User: The target is competence protein ComEA from Pseudomonadaceae.

Target sequence: MTRHFFHIVALTFLFCFSLATHAEPPNTATTAPVASEHAGMIDLNSADADTLARELSGIGASKAQAIVDYRDAHGPFVSVDELLEVQGIGSSILERNEKRLTVKP

Starting antibody Fv, numbered sequentially along each chain: VH: QVQLVQSGAEVKKPGASVKVSCKASGYDFTKYFIHWVRQAPGQGLEWIGKILPGIDRTHFNQKFEDRATLTVDRSTSTVYMELSSLRSEDTAVYYCAKSHLGTLFYWGQGTTVTVSS VL: DIQMTQSPSSLSASVGDRVTITCRTSGNIDGDLAWYQQKPGKAPKLLIYNADKLKDAVPSRFSGSGSGTDYTLTISSLQPEDFATYYCQHDHNFPYTFGGGTKVEIK

Predicted starting complex, target first:
């Protein structure tokens, strides 16, 4: 009788503590952006459209999404020059941004 | 430094094909587009298309899309341009060129292709 | 296709003259324009890229300007070695196209 009663109470107590411990709101501040002002380099193969639009000169939301769509359809970029396949990206935009861009495999 | 060396002159009959080579040296062959541009006698320059040798990505002027083929031999750093169903108006000097950020900084010496019956 | 209209198609000028060649495009190319020089029997050579940037080793008498649909190549003081045909080209979208050329003859 007494041994079974302690097992039931112990299981109930652990369950309550587990729920109370894990019910705390998760951190909302851990979604900090990866790209910093001084990072300098944006990886064409991992940057999302918001990052590309924010960080690159002459590339707005539409062109940034076109870059992401291109790499999703054709695979990772092998070089910065491959951006010329993306509609609306010509030599002037590329030259303005080349020093901020990298291509990681 | 950067050098593009093309194959020699060709004489072809109408309906034949021609394959012109462009051997590249002095840079990472896989990272930059090679373009093809032609010039008929006494005429201006006409863009044919381009290839990115690292992944064989091609883009053609629609005028040539049905007749032009670009291929790569990465072991010899060589691009080939093949033009089929030749006509007399395909008589031209054919150039390969290496781009840097979309601009054609380095050009081959040109290959004269003559199409005559 | 973006059409590139060069003016004039040819010109004659004296050594020391200022020469201006224009390239007008059928649509906005946002400065995505290069200028090439070609001498008879030779491949084209890049002079100006991105509308106004001088390629290394090109003499400073060459300059480019313009935006939108109107672009200009200027030779500030024409020299005998500048006898050639000049072409503009855009890379804004496909297909890439060239202007019809401007032949410069020295008097």
């Amino acid at each position: 009788m007494t041994r079974h009663f302690f097992h039931i109470v112990a299981l109930t107590f652990l369950f309550c503590f587990s729920l109370a411990t894990h019910a705390e709101p998760p951190n909302t501040a851990t979604t900090a952006p990866v790209a910093s002002e001084h990072a300098g380099m944006i990886d064409l193969n991992s940057a999302d459209a918001d990052t590309l639009a924010r960080e690159l000169s002459g590339i707005g939301a539409s062109k940034a999404q076109a870059i992401v769509d291109y790499r999703d359809a054709h695979g990772p970029f092998v070089s910065v020059d491959e951006l010329l396949e993306v509609q609306g990206i010509g030599s002037s935009i590329l030259e303005r941004n080349e020093k901020r861009l990298t291509v990681k495999p | 430094q950067v050098q593009l060396v093309q194959s020699g002159a060709e004489v072809k009959k109408p309906g034949a094909s021609v394959k012109v080579s462009c051997k590249a040296s002095g840079y990472d062959f896989t990272k930059y587009f090679i373009h093809w541009v032609r010039q008929a006698p006494g005429q201006g320059l006409e863009w044919i298309g381009k290839i990115l040798p690292g992944i064989d990505r091609t883009h053609f002027n629609q005028k040539f899309e049905d007749r032009a083929t670009l291929t790569v031999d990465r072991s010899t750093s060589t691009v080939y341009m093949e033009l089929s169903s030749l006509r007399s108006e395909d008589t031209a000097v054919y150039y390969c060129a290496k781009s840097h950020l979309g601009t054609l900084f380095y050009w081959g010496q040109g290959t004269t292709v003559t199409v005559s019956s | 296709d973006i059409q590139m209209t060069q003016s004039p198609s040819s010109l004659s000028a004296s050594v020391g003259d200022r020469v201006t060649i224009t390239c007008r495009t059928s649509g906005n190319i946002d400065g995505d324009l290069a200028w090439y020089q070609q001498k008879p029997g030779k491949a084209p050579k890049l002079l100006i890229y991105n509308a106004d940037k001088l390629k290394d080793a090109v003499p400073s008498r060459f300059s480019g300007s313009g935006s939108g649909t109107d672009y200009t190549l200027t030779i500030s003081s024409l020299q005998p070695e500048d006898f050639a045909t000049y072409y503009c080209q855009h890379d804004h979208n496909f297909p890439y196209t060239f202007g019809g050329g401007t032949k410069v003859e020295i008097k």

Expert: All structures and binding outcomes here are computed predictions, not experimental measurements.

User: Which direction does binding move with heavy-chain K50M/G102Y and light-chain D32N?

Expert: Downward, by prediction, so the starting design stays. Heavy-chain K50 forms a salt bridge with target E85, which methionine trades for contact with target L84. Heavy-chain Y102 fills space against target D81, L84, G90, S91 and L94, while light-chain N32 shifts a hydrogen bond from target S92 to S91. Losing the charge pair may outweigh the added packing, but this trial cannot separate the edits.

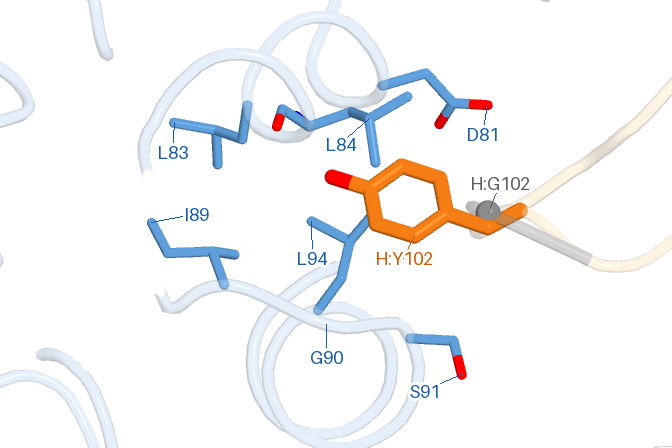
Heavy-chain G102Y near target D81, L84, S91 and L94, with the old side chain gray, the new one orange and target residues blue. The close-ups each come from a single predicted structure, whose polar contacts are dashed; a bond that most other predictions lack is treated as absent in the text.

User: Would light-chain G31D strengthen the binder's grip?

Expert: Yes, it strengthens predicted binding, giving the best design so far. Glycine and aspartate make the same hydrogen bond from their backbone to target S92. Elsewhere, heavy-chain R57 gains a hydrogen bond to target H74 and light-chain N50 loses contact with target E95. These contacts do not clearly explain the gain.

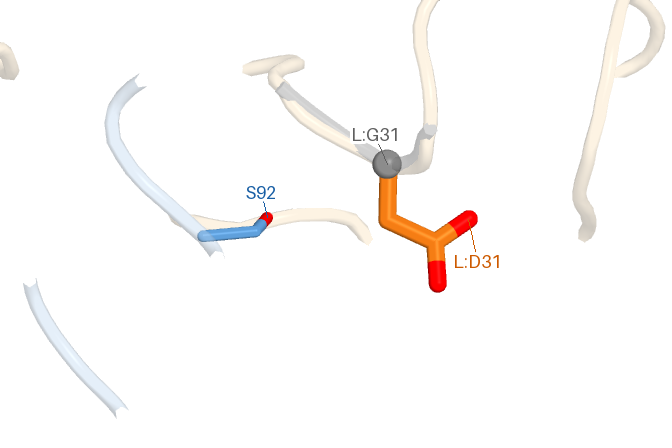
Light-chain G31D beside target S92.

User: Briefly: heavy-chain L101K with light-chain D91H, and binding?

Expert: The pair greatly impairs predicted binding and is dropped. Heavy-chain L101, in CDR-H3, rests against target L94, E95 and E98, and light-chain D91 hydrogen-bonds to target S91. The variant cannot be placed reliably on the target, so its contacts are unknown. A charge beside a hydrophobic leucine, or disrupted bonds to the serine, could be responsible.

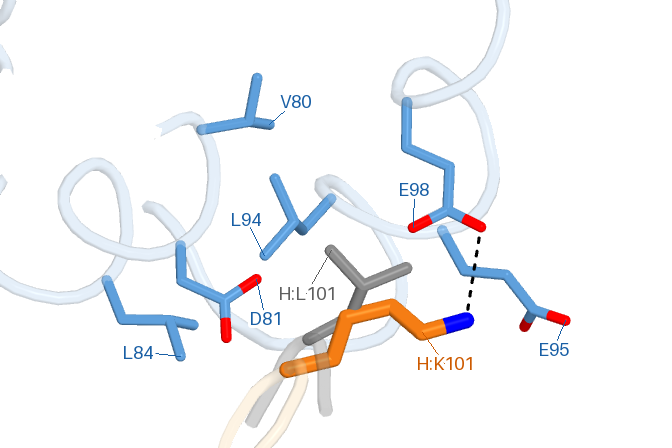
Heavy-chain L101K with target D81, L94, E95 and E98.

User: Is the heavy-chain L52I/H100K variant expected to keep, gain or lose binding?

Expert: It is expected to gain binding, and both edits carry forward. Heavy-chain I52 touches target V78 and E82 just as leucine does, and heavy-chain K100, like histidine, only grazes target D81. A positive charge may suit this acidic surface even without a salt bridge, though neither edit can be credited alone.

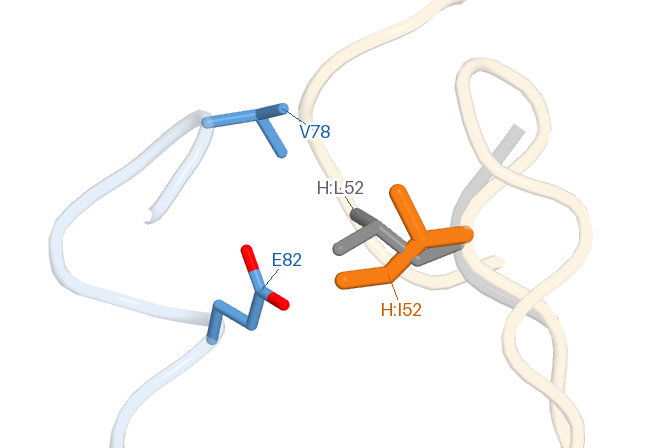
Heavy-chain L52I beside target V78 and E82.

User: Choose one label for light-chain D32N alone: beneficial, detrimental, or neutral.

Expert: Detrimental in the predictions, so aspartate stays. Asparagine still bonds to the backbone of target S91 and S92 but loses the bond to the S92 side chain, and neighboring light-chain D31 also releases that serine. These serines begin a helix, where exposed backbone NH groups plausibly favor a charged carboxylate over a neutral amide.

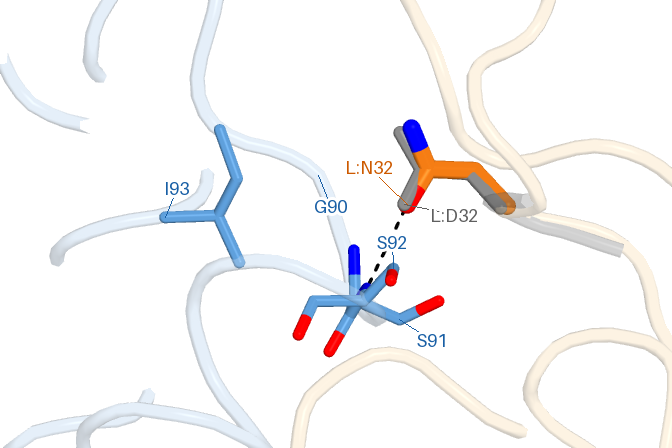
Light-chain D32N beside target G90, S91, S92 and I93.

User: Which way does binding move with heavy-chain I52L and light-chain D31G/F94Y?

Expert: Downward, as modelled, and none is kept. The two reversions preserve their direct contacts. Light-chain Y94 adds a hydrogen bond to target E85, while light-chain D91 loses one to the backbone of target S91. Undoing light-chain G31D, which helps on its own, probably contributes to the decline.

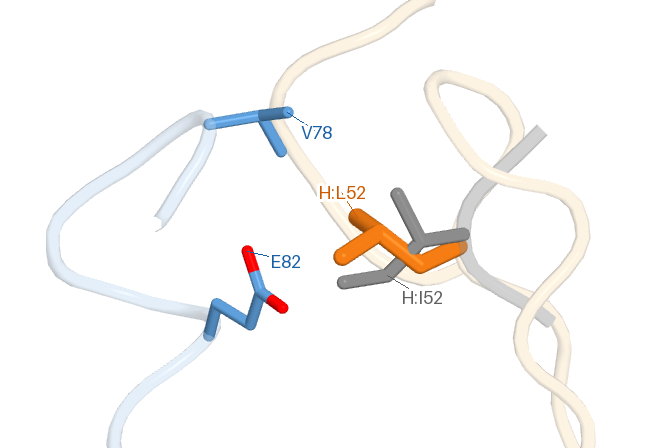
Heavy-chain I52L beside target V78 and E82.

User: Would heavy-chain L101Y/G102K with light-chain F94R strengthen the grip?

Expert: No, the predicted grip is far weaker, so the edits are discarded. Heavy-chain Y101 adds a hydrogen bond to target E98, heavy-chain K102 reaches the backbone of target L84 and I89, and light-chain R94 forms a salt bridge with target E85. However, heavy-chain I52 and R57 lose packing, and light-chain N50 loses its bond to target S91. The larger side chains may push the existing interface out of register.

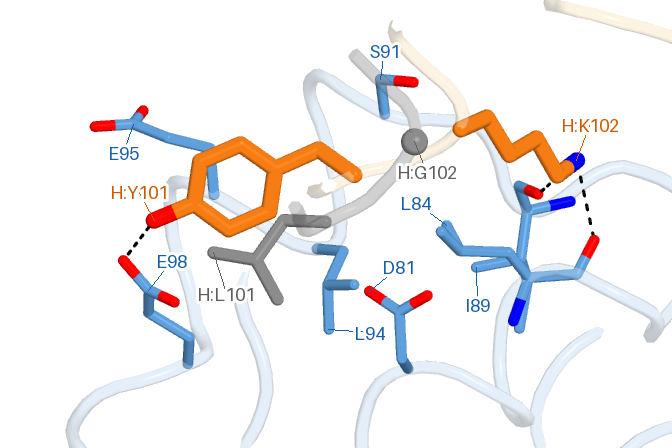
Heavy-chain L101Y/G102K among target D81, L84, I89, S91, L94 and E98.

User: Briefly: light-chain K53R and binding?

Expert: Essentially no predicted effect, so lysine stays. Arginine keeps the contact with target E95 and adds a salt bridge to it. The cost of taking both charges out of water may cancel their attraction.

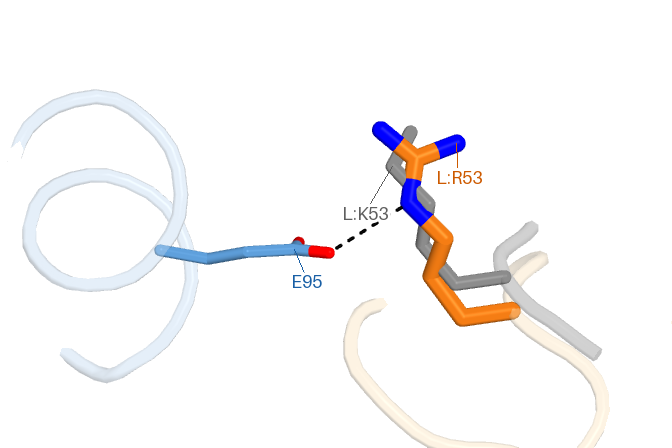
Light-chain K53R beside target E95.

User: Should I expect heavy-chain S99E/T103I to keep, gain or lose binding?

Expert: It is predicted to lose binding, leaving the best design so far unchanged. Heavy-chain S99 lies at the edge of contact with target D81, and glutamate there brings two negative charges together. Heavy-chain I103 sits more closely against target S91 than threonine does. Repulsion seems the likelier cause, although heavy-chain I52 and R57 also lose contacts.

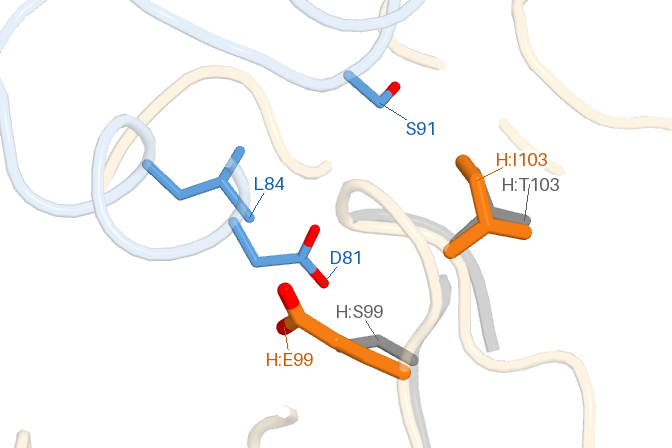
Heavy-chain S99E/T103I near target D81, L84 and S91.

User: Choose one label for heavy-chain K31F/G102V: beneficial, detrimental, or neutral.

Expert: Strongly detrimental by prediction, and neither is kept. Heavy-chain F31 retains the backbone hydrogen bond to target S79 but removes a positive charge near an acidic surface. Heavy-chain V102 presses on target L84 and S91, which glycine only brushes. Each replacement of this glycine so far belongs to a losing trial, suggesting limited room, though none is tested alone.

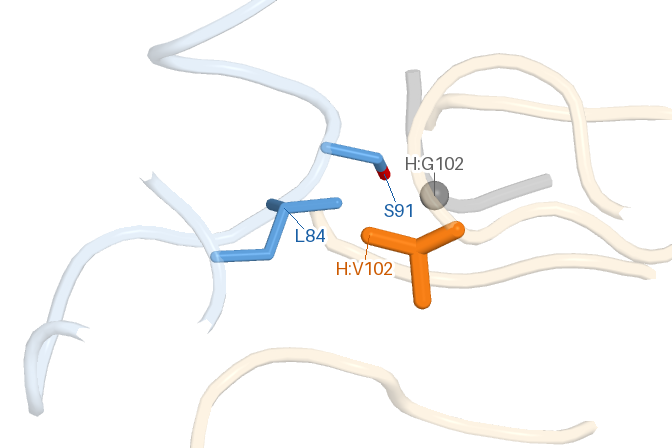
Heavy-chain G102V beside target L84 and S91.

User: Which direction does binding move with heavy-chain S99G and light-chain F94Y/Y96V?

Expert: Downward in the predictions, so these are set aside. Heavy-chain position 99 remains in marginal contact with target D81. Light-chain Y94 again hydrogen-bonds to target E85, while light-chain V96 gives up tyrosine's faint contact with target L84. The smaller residues may support the loops less well, but the contacts leave the cause unclear.

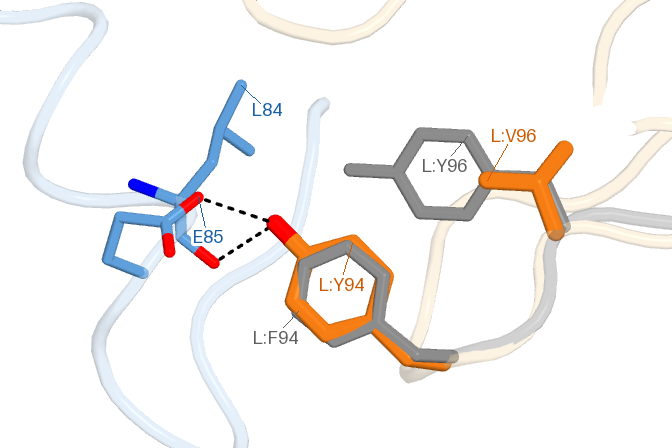
Light-chain F94Y/Y96V near target L84 and E85.

User: Would heavy-chain R57T/L101A with light-chain K53L tighten the grip?

Expert: No, the modelled grip weakens greatly, and nothing carries forward. Heavy-chain T57 loses arginine's contacts with target Y70, H74 and E85. Heavy-chain A101 still touches target L94 but cannot reach E98, and light-chain L53 hardly meets target E95. All three edits remove contact and two remove positive charge, so the cost may be shared.

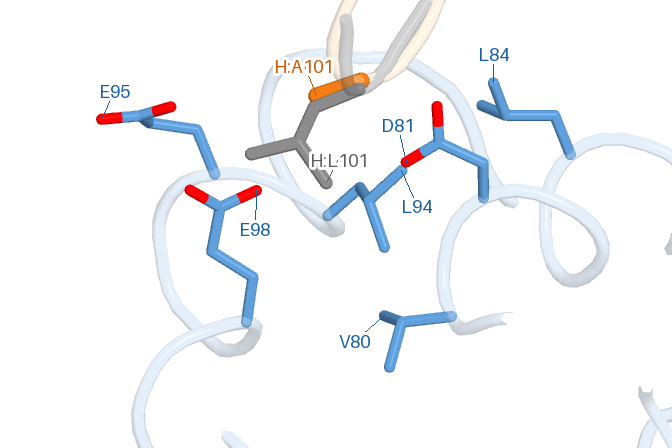
Heavy-chain L101A with target D81, L94, E95 and E98.

User: Briefly: heavy-chain G54Q/T103I and binding?

Expert: The pair improves predicted binding and becomes part of the best design so far. Heavy-chain Q54 reaches target V78, where glycine has no steady contact, and heavy-chain I103 again settles against target S91. This added packing may outweigh contacts lost as CDR-H1 rearranges. Finding heavy-chain T103I in an improved design also points toward S99E as the earlier problem.

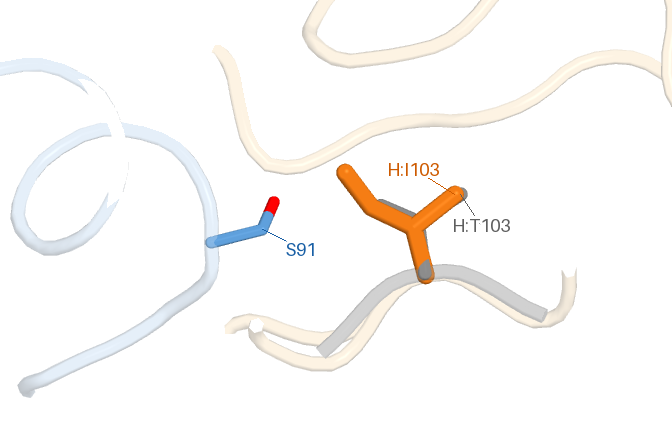
Heavy-chain T103I beside target S91.

User: Is heavy-chain F33S with light-chain F94L expected to keep, gain or lose binding?

Expert: It is expected to lose a great deal, so both phenylalanines stay. Heavy-chain F33 lies against target D81, E82 and L84, and light-chain F94 against target L84 and E85. Neither replacement holds a steady contact. The rings probably cover this short helix and shield its leucine in a way the smaller residues cannot.

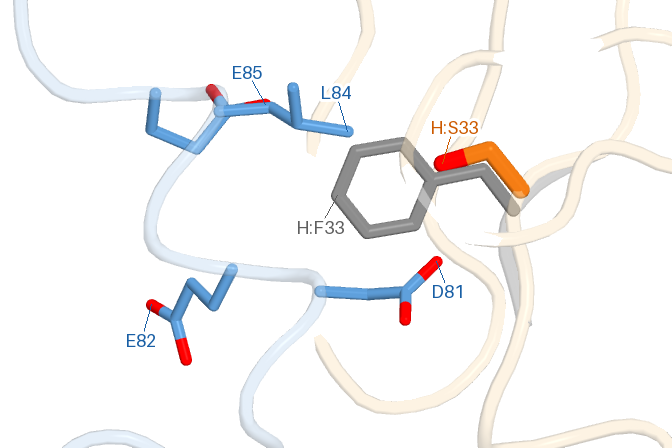
Heavy-chain F33S near target D81, E82, L84 and E85.

User: Choose one label for heavy-chain I55R/L101N: beneficial, detrimental, or neutral.

Expert: Strongly detrimental, as computed, and both are dropped. Heavy-chain R55 keeps contact with target V78 and adds a hydrogen bond to the backbone of target P76. Heavy-chain N101 exchanges packing against target E98 for a hydrogen bond. Placing a polar amide against target L94 may cost more than these bonds return, though the arginine could also contribute.

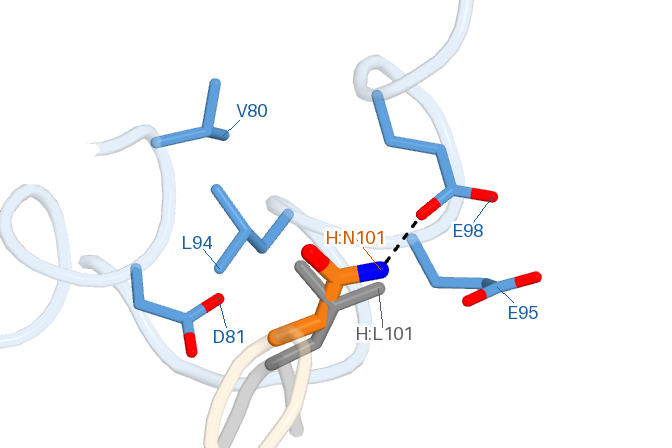
Heavy-chain L101N with target D81, L94, E95 and E98.

User: Which way does binding move with heavy-chain R57A/L101I and light-chain D91Q?

Expert: Upward, by prediction, and all three carry forward. Heavy-chain I101 keeps its backbone bond to target D81 and its contact with L94, while leaning on target E95 instead of E98. Light-chain Q91 holds target S91 through a backbone-to-backbone bond in place of aspartate's bonds. Heavy-chain A57 gives up all of arginine's contacts, including a salt bridge with target E85, so these are dispensable in this combination. A better hydrophobic fit, or removing an acid from the interface, may compensate.

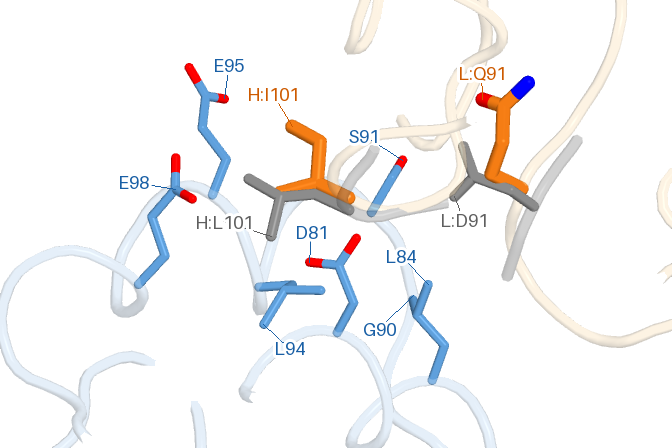
Heavy-chain L101I and light-chain D91Q among target D81, S91, L94, E95 and E98.

User: Would heavy-chain I101V with light-chain Y49S strengthen the grip?

Expert: No, predicted binding stays roughly level, so neither is adopted. Heavy-chain V101 preserves isoleucine's contacts and also touches target E98, suggesting that valine can do the same job. Light-chain position 49, in the framework, only skims target E95 with either residue. Heavy-chain K100 gains a salt bridge with target E98, perhaps offset by lost light-chain contacts with target S91, S92 and E95.

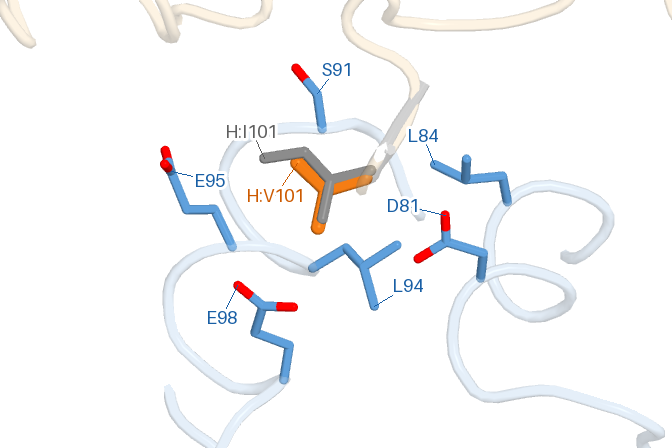
Heavy-chain I101V with target D81, L94, E95 and E98.

User: Which design is best overall?

Expert: The one carrying heavy-chain L52I/G54Q/R57A/H100K/L101I/T103I and light-chain G31D/D91Q. It is predicted to bind far better than the start, with a confidently modelled interface.

Its sequence: VH: QVQLVQSGAEVKKPGASVKVSCKASGYDFTKYFIHWVRQAPGQGLEWIGKIIPQIDATHFNQKFEDRATLTVDRSTSTVYMELSSLRSEDTAVYYCAKSKIGILFYWGQGTTVTVSS VL: DIQMTQSPSSLSASVGDRVTITCRTSGNIDDDLAWYQQKPGKAPKLLIYNADKLKDAVPSRFSGSGSGTDYTLTISSLQPEDFATYYCQHQHNFPYTFGGGTKVEIK

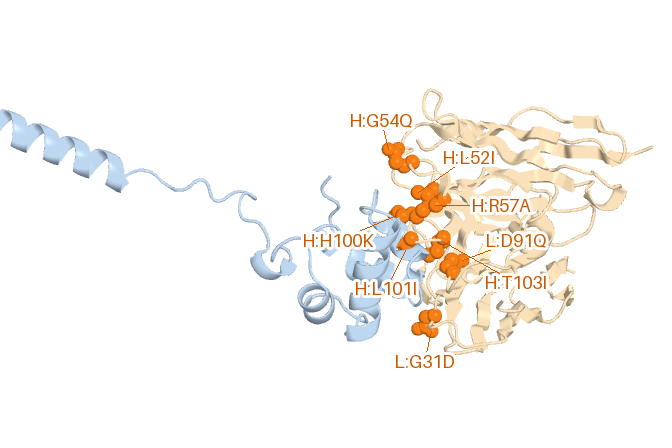
The final complex, with the target pale blue, the binder pale orange and side chains that differ from the start as orange spheres.

User: What does this target want from a binder?

Expert: The predictions favor close packing on two acidic helices, with hydrogen bonds where the second begins. Most edits come in groups, so most single-position preferences are inferences.

Around target D81 to E85, they favor aromatic heavy-chain F33, with light-chain F94 nearby, and positive heavy-chain K50 and polar H59 facing target E85. Heavy-chain I52, Q54 and I55 extend the packing toward target V78.

At target S91 and S92, they favor acidic light-chain D31 and D32, each supported by a single-edit trial, alongside polar light-chain N50 and Q91 and hydrophobic heavy-chain I103. Heavy-chain position 101 does best with leucine, isoleucine or valine against target L94, while its backbone bonds to target D81.

The predictions argue against enlarging heavy-chain G102, putting an acid beside target D81, stripping the rings around target L84, or making heavy-chain position 101 tiny, polar, charged or aromatic. An extra hydrogen bond or salt bridge does not by itself promise better predicted binding, especially when the surrounding fit is disturbed.